# Antibody Fv variants against a gammaproteobacterial lipoprotein

The target was a lipoprotein from Gammaproteobacteria.

Target sequence: MIAKWTAALLMGALAWGSCTAQAEEARPPVADKVVAYQGQQGLKVWTLRIGEAAAGEALLQVEGLDHDWDRLIHKVKVEKSARDSRYSTELNGSKYVILIVRDGWGELYLPGEQQTRQVAYSESLSSAGEPQAFLTDYLEQK

Starting Fv (heavy chain H: and light chain L:, each numbered sequentially; target residues take no prefix): VH: QVQLLESGAVLARPGTSVKISCKASGFSLTKHNIHWVKQRPGQGLEWIGGNIKDKGEMMYDPKFQGRVTITADTSTSTVFMELSSLRSEDTAVYYCARLFFSDLDYWGQGTLVTVSS VL: DIQMTQSPSSLSASVGDRVTITCKASQDIRKKLSWYQQKPEKAPKSLIYYAFALRDGVPSRFSGSGSGTDYTLTISSLQPEDFATYYCLQLDSDGATFGGGTKVEIK

Predicted complex (target, then binder):
Amino acid sequence: MIAKWTAALLMGALAWGSCTAQAEEARPPVADKVVAYQGQQGLKVWTLRIGEAAAGEALLQVEGLDHDWDRLIHKVKVEKSARDSRYSTELNGSKYVILIVRDGWGELYLPGEQQTRQVAYSESLSSAGEPQAFLTDYLEQK
Amino acid sequence: QVQLLESGAVLARPGTSVKISCKASGFSLTKHNIHWVKQRPGQGLEWIGGNIKDKGEMMYDPKFQGRVTITADTSTSTVFMELSSLRSEDTAVYYCARLFFSDLDYWGQGTLVTVSS
Amino acid sequence: DIQMTQSPSSLSASVGDRVTITCKASQDIRKKLSWYQQKPEKAPKSLIYYAFALRDGVPSRFSGSGSGTDYTLTISSLQPEDFATYYCLQLDSDGATFGGGTKVEIK
């Protein structure tokens, strides 16, 4: 049971009567809940699964940094194993693992930093997240 | 709002059993497990047991194994702890608490059990 | 069975003091350590989970650190409402162990 939000998105694209049908086809379904993590000194990491579950895709945003990636939304691959979940993006044509989480805690890997930053699941941040707004922000960023 | 409401104080005789309830609201017992903690008067906290989700079965501290049973009724959102063969050292406050990953994030108000002859 | 050694068992401090409480585990607990505050005749209150993460509503003067076997709770500037007993807890798939507690008293 089943990719019903995927089917609704595909069927709904033509009902909008817009000349931007390609934009609606590019809007994947999203999970019901944002999964967010807190770090020290105001660091936040927001994640949202998108598309078909089997595709292993998510959005990831880091906030609260003095870093080029502050508030930038990444489309990432999620690779889940028995030990952890690994979120990776492409950086300069190569796979870059940005976040590794296990049992609700994890490590954030930022380009140019030698030390990782610790993060932990936050129920309050996760509940405050808005999946459709997160997706919209991603689709609207340059 | 997450709340855990425990049953009232109990006066019991040695050798009998007691069953304490913990009613949960604001979350689902299918997604979050309840653990039990003992505190004797003037003493520290002592973990009794609870269900740990990735194991899928009830875990008990060895000091209580064989005398304690933790059960849940998801239809009434209530968890029970039964302690048998009561002794004077079982006189304590018993807390229920919600497990969230490796933390007990919300606690009941405590149930005083007094065991005296 | 994991042993948790919490120290000191008690301490006296004044408002404004920096207070440090430690918990040492008998083996690596991979940051699966939480800290609790308990006032007399009240249930414990969760302060910190995963060794470092503050619960909502916990003042920023509380901080946690540590890894492996050694963990620390710090109160950077003690306030009147912080006089209480503090406990650490290790909890994993094999069970749980509280530290012995640290009573923080007014000097």

All structures and effects on binding were computational predictions, not measurements.

## Trial 1

Combining H:p.Phe101Ala with L:p.Phe52Leu ranked far lower than the parent, the starting design. H:Phe101 in CDR-H3 had rested against Asp103, Gly104 and Tyr121, and L:Phe52 in CDR-L2 against Gln118, Val119 and Ala120. The variant could not be placed reliably on the target. Shrinking both rings may have removed too much packing surface, but their effects were not separated.

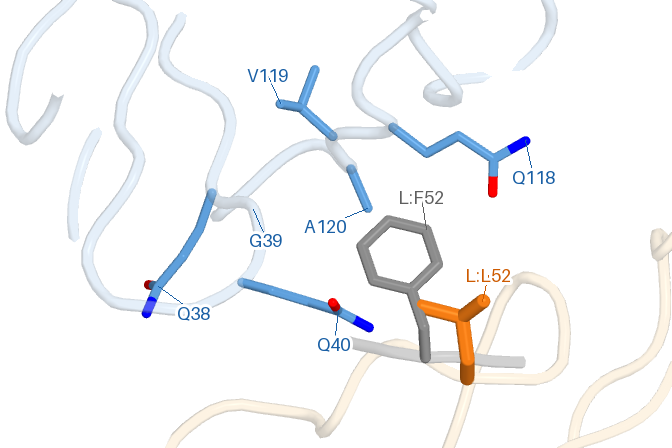
L:p.Phe52Leu near Gln118, Val119 and Ala120, with the old side chain gray, the new one orange and target residues blue. Only one of the repeated predictions is pictured each time, with dashes for its possible hydrogen bonds; some don't hold up in repeat predictions, and the text doesn't count them.

## Trial 2

With H:p.Phe101Tyr and H:p.Asp105Thr, the Fv was expected to be a weaker binder. The first mutation added a hydroxyl to the ring beside Asp103, Gly104 and Tyr121; the second removed a CDR-H3 negative charge near the similarly charged Glu123. No dependable binding geometry emerged, leaving the cause unresolved.

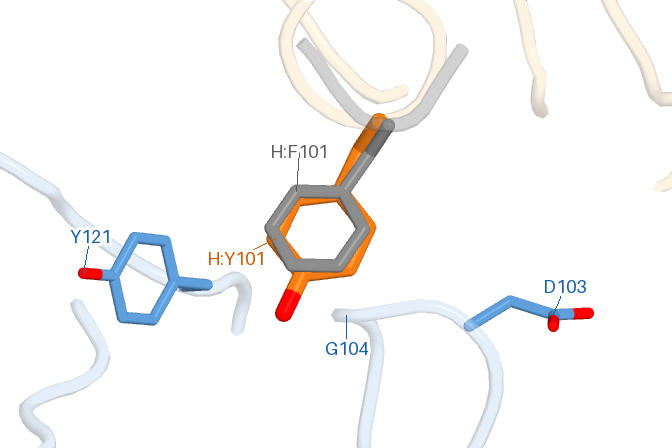
H:p.Phe101Tyr beside Asp103, Gly104 and Tyr121.

## Trial 3

The pair H:p.Phe101Leu and L:p.Tyr50Met ranked higher and became the parent. H:Leu101 kept contact with Tyr121 but lost Asp103 and Gly104. In CDR-L2, L:Met50 still met Trp105, while giving up the tyrosine's hydrogen bond to the Asp103 backbone and its packing against Gly104 and Ala120. Smaller, flexible hydrophobic side chains may have fitted this surface more easily, although neither mutation could be credited alone.

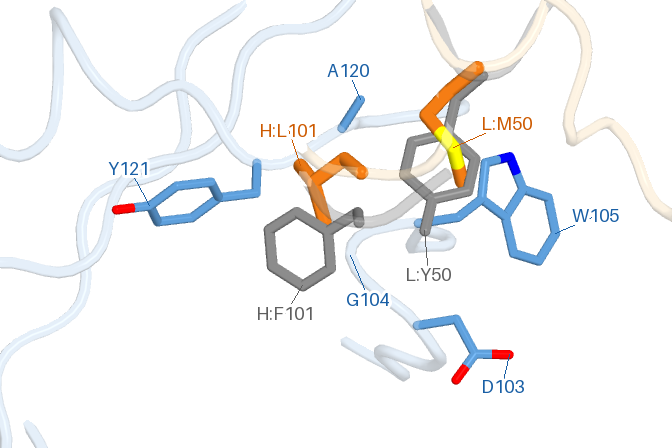
L:p.Tyr50Met and H:p.Phe101Leu with Asp103, Gly104, Trp105, Ala120 and Tyr121.

## Trial 4

L:p.Tyr49Asp was expected to make a much weaker binder. The framework residue L:Tyr49 had hydrogen-bonded to Gln38 and the Tyr121 backbone while lying against Ala120. With aspartate, the modelled complex became uncertain. A short, charged side chain probably could neither reach those partners nor replace the ring's packing.

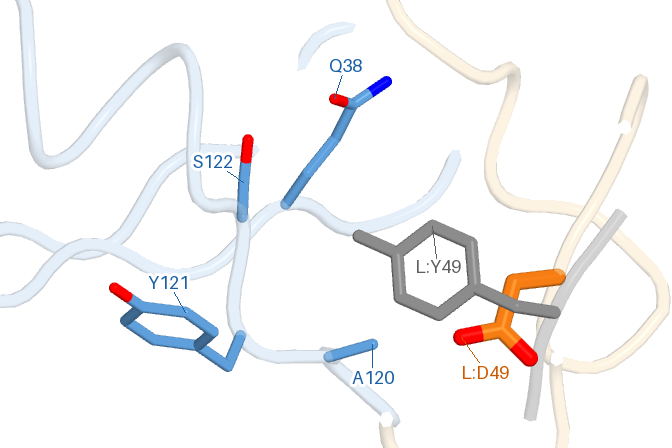
L:p.Tyr49Asp near Gln38, Ala120, Tyr121 and Ser122.

## Trial 5

The variant carrying H:p.Leu101Ile ranked far lower. Isoleucine touched Tyr121 as leucine had, and L:Tyr49 gained packing against that residue, so the contacts did not explain the drop. Isoleucine branches closer to the backbone, which may have suited the CDR-H3 loop poorly.

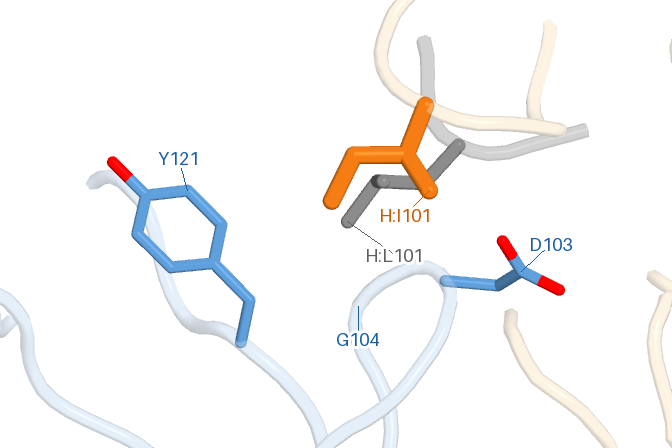
H:p.Leu101Ile beside Asp103, Gly104 and Tyr121.

## Trial 6

L:p.Lys31His, in CDR-L1, gave what was expected to be a stronger binder and was carried forward. Histidine preserved the contact with Trp105 but lost the lysine's hydrogen bond to Gln118, while neighbouring L:Lys32 gained packing against Asp103. A compact, polar ring may have settled beside the tryptophan better than a long, charged chain.

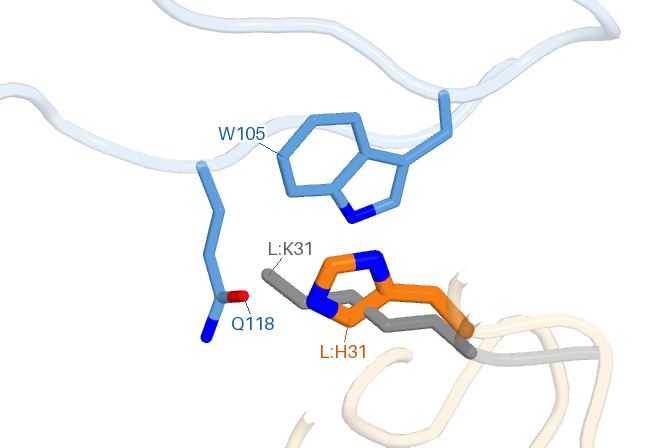
L:p.Lys31His with Trp105 and Gln118.

## Trial 7

After H:p.Lys31Asp, the design ranked about level with the parent, which was retained. Neither residue at this CDR-H1 position made lasting contact with the target, which probably explained why reversing the charge mattered so little.

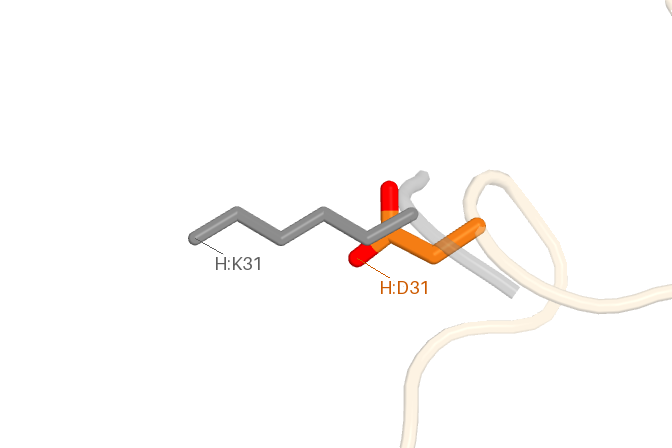
H:p.Lys31Asp, with no target residue close enough to be drawn.

## Trial 8

A weaker binder was expected from H:p.Leu101Glu. Glutamate still lay against Tyr121 but brought a carboxylate to a contact previously made by a hydrocarbon. Partly burying that charge may have been costly. Together with the isoleucine result, this suggested that merely reaching Tyr121 was insufficient.

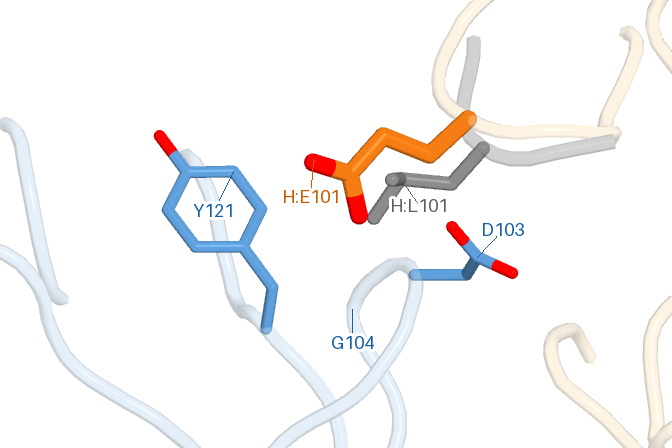
H:p.Leu101Glu near Asp103, Gly104 and Tyr121.

## Trial 9

L:p.Ser93Asp left the ranking essentially unchanged and was not adopted. This CDR-L3 position had no persistent target contact as either serine or aspartate. L:Lys32 lost its packing against Asp103, apparently at little cost.

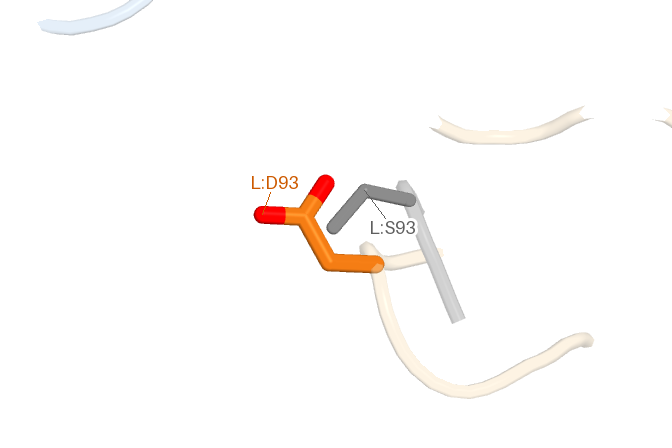
L:p.Ser93Asp, with no target residue near enough to show.

## Trial 10

With L:p.His31Phe, the Fv was expected to be a much weaker binder. Phenylalanine touched Gln118 as well as Trp105, and L:Arg30 no longer sat near the like-charged Arg102. Both changes looked favorable, so the contacts did not account for the result. Because lysine and histidine each fared better, the position may have needed a polar group or tolerated a larger ring poorly.

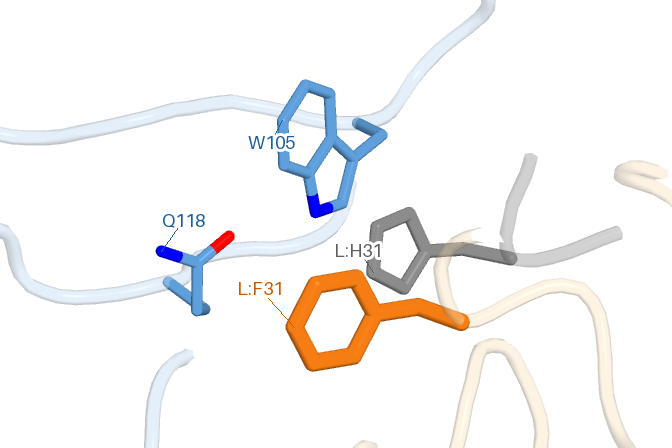
L:p.His31Phe beside Trp105 and Gln118.

## Trial 11

Together, L:p.Ala53Val and L:p.Leu54Phe ranked far lower. In the parent's CDR-L2, L:Ala53 had sat against Gln38, and the L:Leu54 backbone had hydrogen-bonded to the same residue. The variant's position on the target was too uncertain to assign contacts. Extra bulk at either site may have obstructed this close approach.

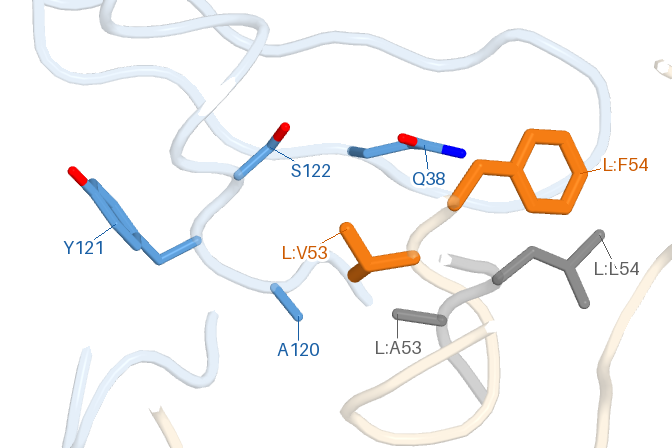
L:p.Ala53Val and L:p.Leu54Phe near Gln38, Ala120, Tyr121 and Ser122.

## Trial 12

The combination of L:p.Lys32Arg and L:p.Asp56Gln was expected to yield a weaker binder. L:Lys32 had packed against Asp103 and formed a salt bridge with it, whereas arginine only grazed it despite keeping the charge. In CDR-L2, L:Gln56 touched Ser124 without the aspartate's hydrogen bond. L:His31 gained a hydrogen bond to Gln118, but this seemingly did not offset the losses, either of which could have been responsible.

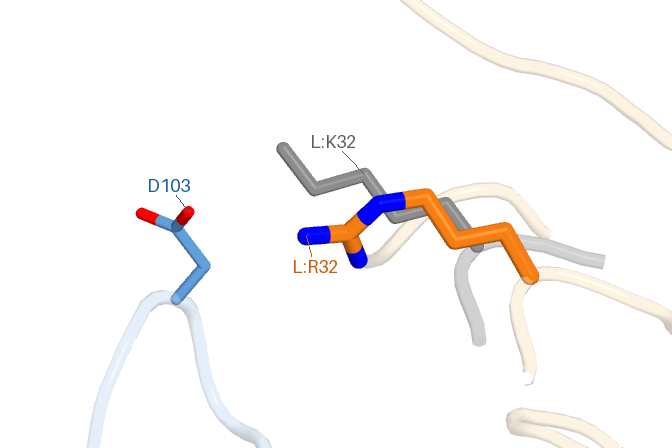
L:p.Lys32Arg next to Asp103.

## Trial 13

Introducing L:p.Arg30Gln with L:p.Phe52His produced a design that ranked far lower. L:Gln30 removed the like-charge pairing with Arg102, but also the salt bridge to Asp103 and most of the contact with Arg102. L:His52 retained Trp105, Gln118 and Val119 but lost the phenylalanine's reach to Gly39, Gln40 and Ala120. L:Lys32 also stopped packing against Asp103. The lost charge pair, the smaller and more polar ring, or both could have explained the decline.

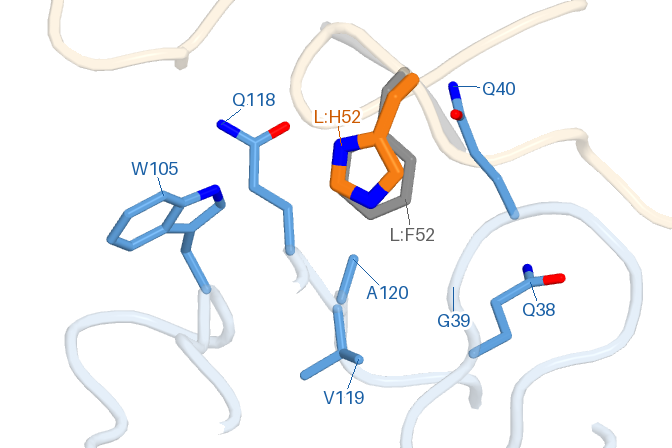
L:p.Phe52His among Gly39, Gln40, Trp105, Gln118, Val119 and Ala120.

## Trial 14

H:p.Phe100Leu, in CDR-H3, was expected to give a stronger binder and was kept. Phenylalanine had contacted Tyr121 and Glu123, whereas leucine met only Glu123. L:Tyr49 gained packing against Tyr121, perhaps because the smaller side chain left more room. The same contact had appeared in the lower-ranked H:Ile101 variant, so it did not guarantee improvement by itself.

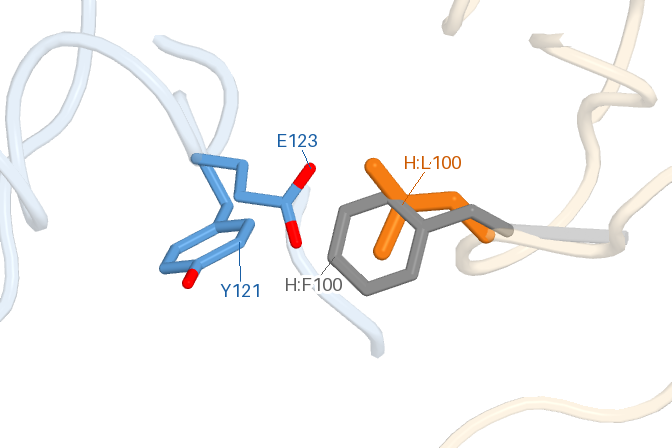
H:p.Phe100Leu with Tyr121 and Glu123.

## Final design and target preferences

The best design carried H:p.Phe100Leu, H:p.Phe101Leu, L:p.Lys31His and L:p.Tyr50Met. It ranked far higher than the starting Fv, and its interface was predicted with confidence.

Final sequence: VH: QVQLLESGAVLARPGTSVKISCKASGFSLTKHNIHWVKQRPGQGLEWIGGNIKDKGEMMYDPKFQGRVTITADTSTSTVFMELSSLRSEDTAVYYCARLLLSDLDYWGQGTLVTVSS VL: DIQMTQSPSSLSASVGDRVTITCKASQDIRHKLSWYQQKPEKAPKSLIYMAFALRDGVPSRFSGSGSGTDYTLTISSLQPEDFATYYCLQLDSDGATFGGGTKVEIK

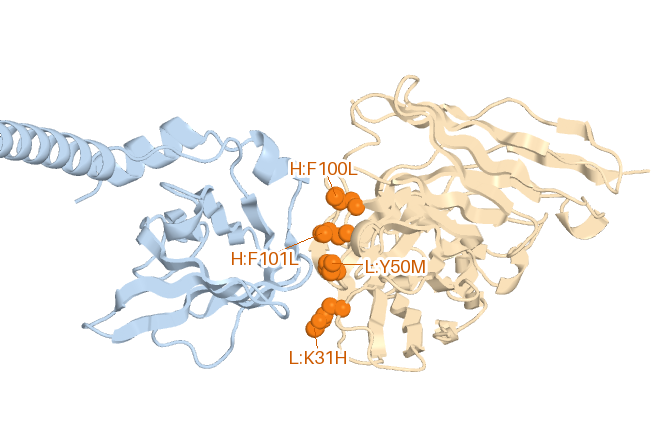
The final complex, with the target pale blue, the binder pale orange and side chains differing from the start as orange spheres.

The predictions favored a light chain spread across the target's strands. L:Tyr49 supplied a ring against Ala120 and Tyr121 and hydrogen bonds to Gln38 and the Tyr121 backbone. L:Phe52 covered Gly39, Gln40, Trp105 and Gln118 to Ala120, and appeared to need a large hydrophobic ring, although it was changed only in pairs. Beside Trp105, the best design placed a small polar ring, L:His31, and a flexible hydrophobic chain, L:Met50, which also reached Ala120 in the final model.

In CDR-H3, the predictions favored leucine at H:100 and H:101, against Glu123 and Tyr121 respectively. Positive side chains met the target's acids: L:Arg30 and L:Lys32 at Asp103, and H:Arg98, which was never varied, at Glu123. L:Ala53 and the L:Leu54 backbone lay close to Gln38, and L:Asp56 hydrogen-bonded to Ser124.

The predictions argued against aspartate at L:49, phenylalanine at L:31, and isoleucine or glutamate at H:101. On the less specific evidence of paired mutations, they also discouraged added bulk at L:53 and L:54 and disruption of the Asp103 salt bridges or the Ser124 hydrogen bond. Adding acids away from the interface, at H:31 and L:93, made little difference. Overall, the predictions appeared to reward side chains of suitable size, shape and polarity more than additional contacts.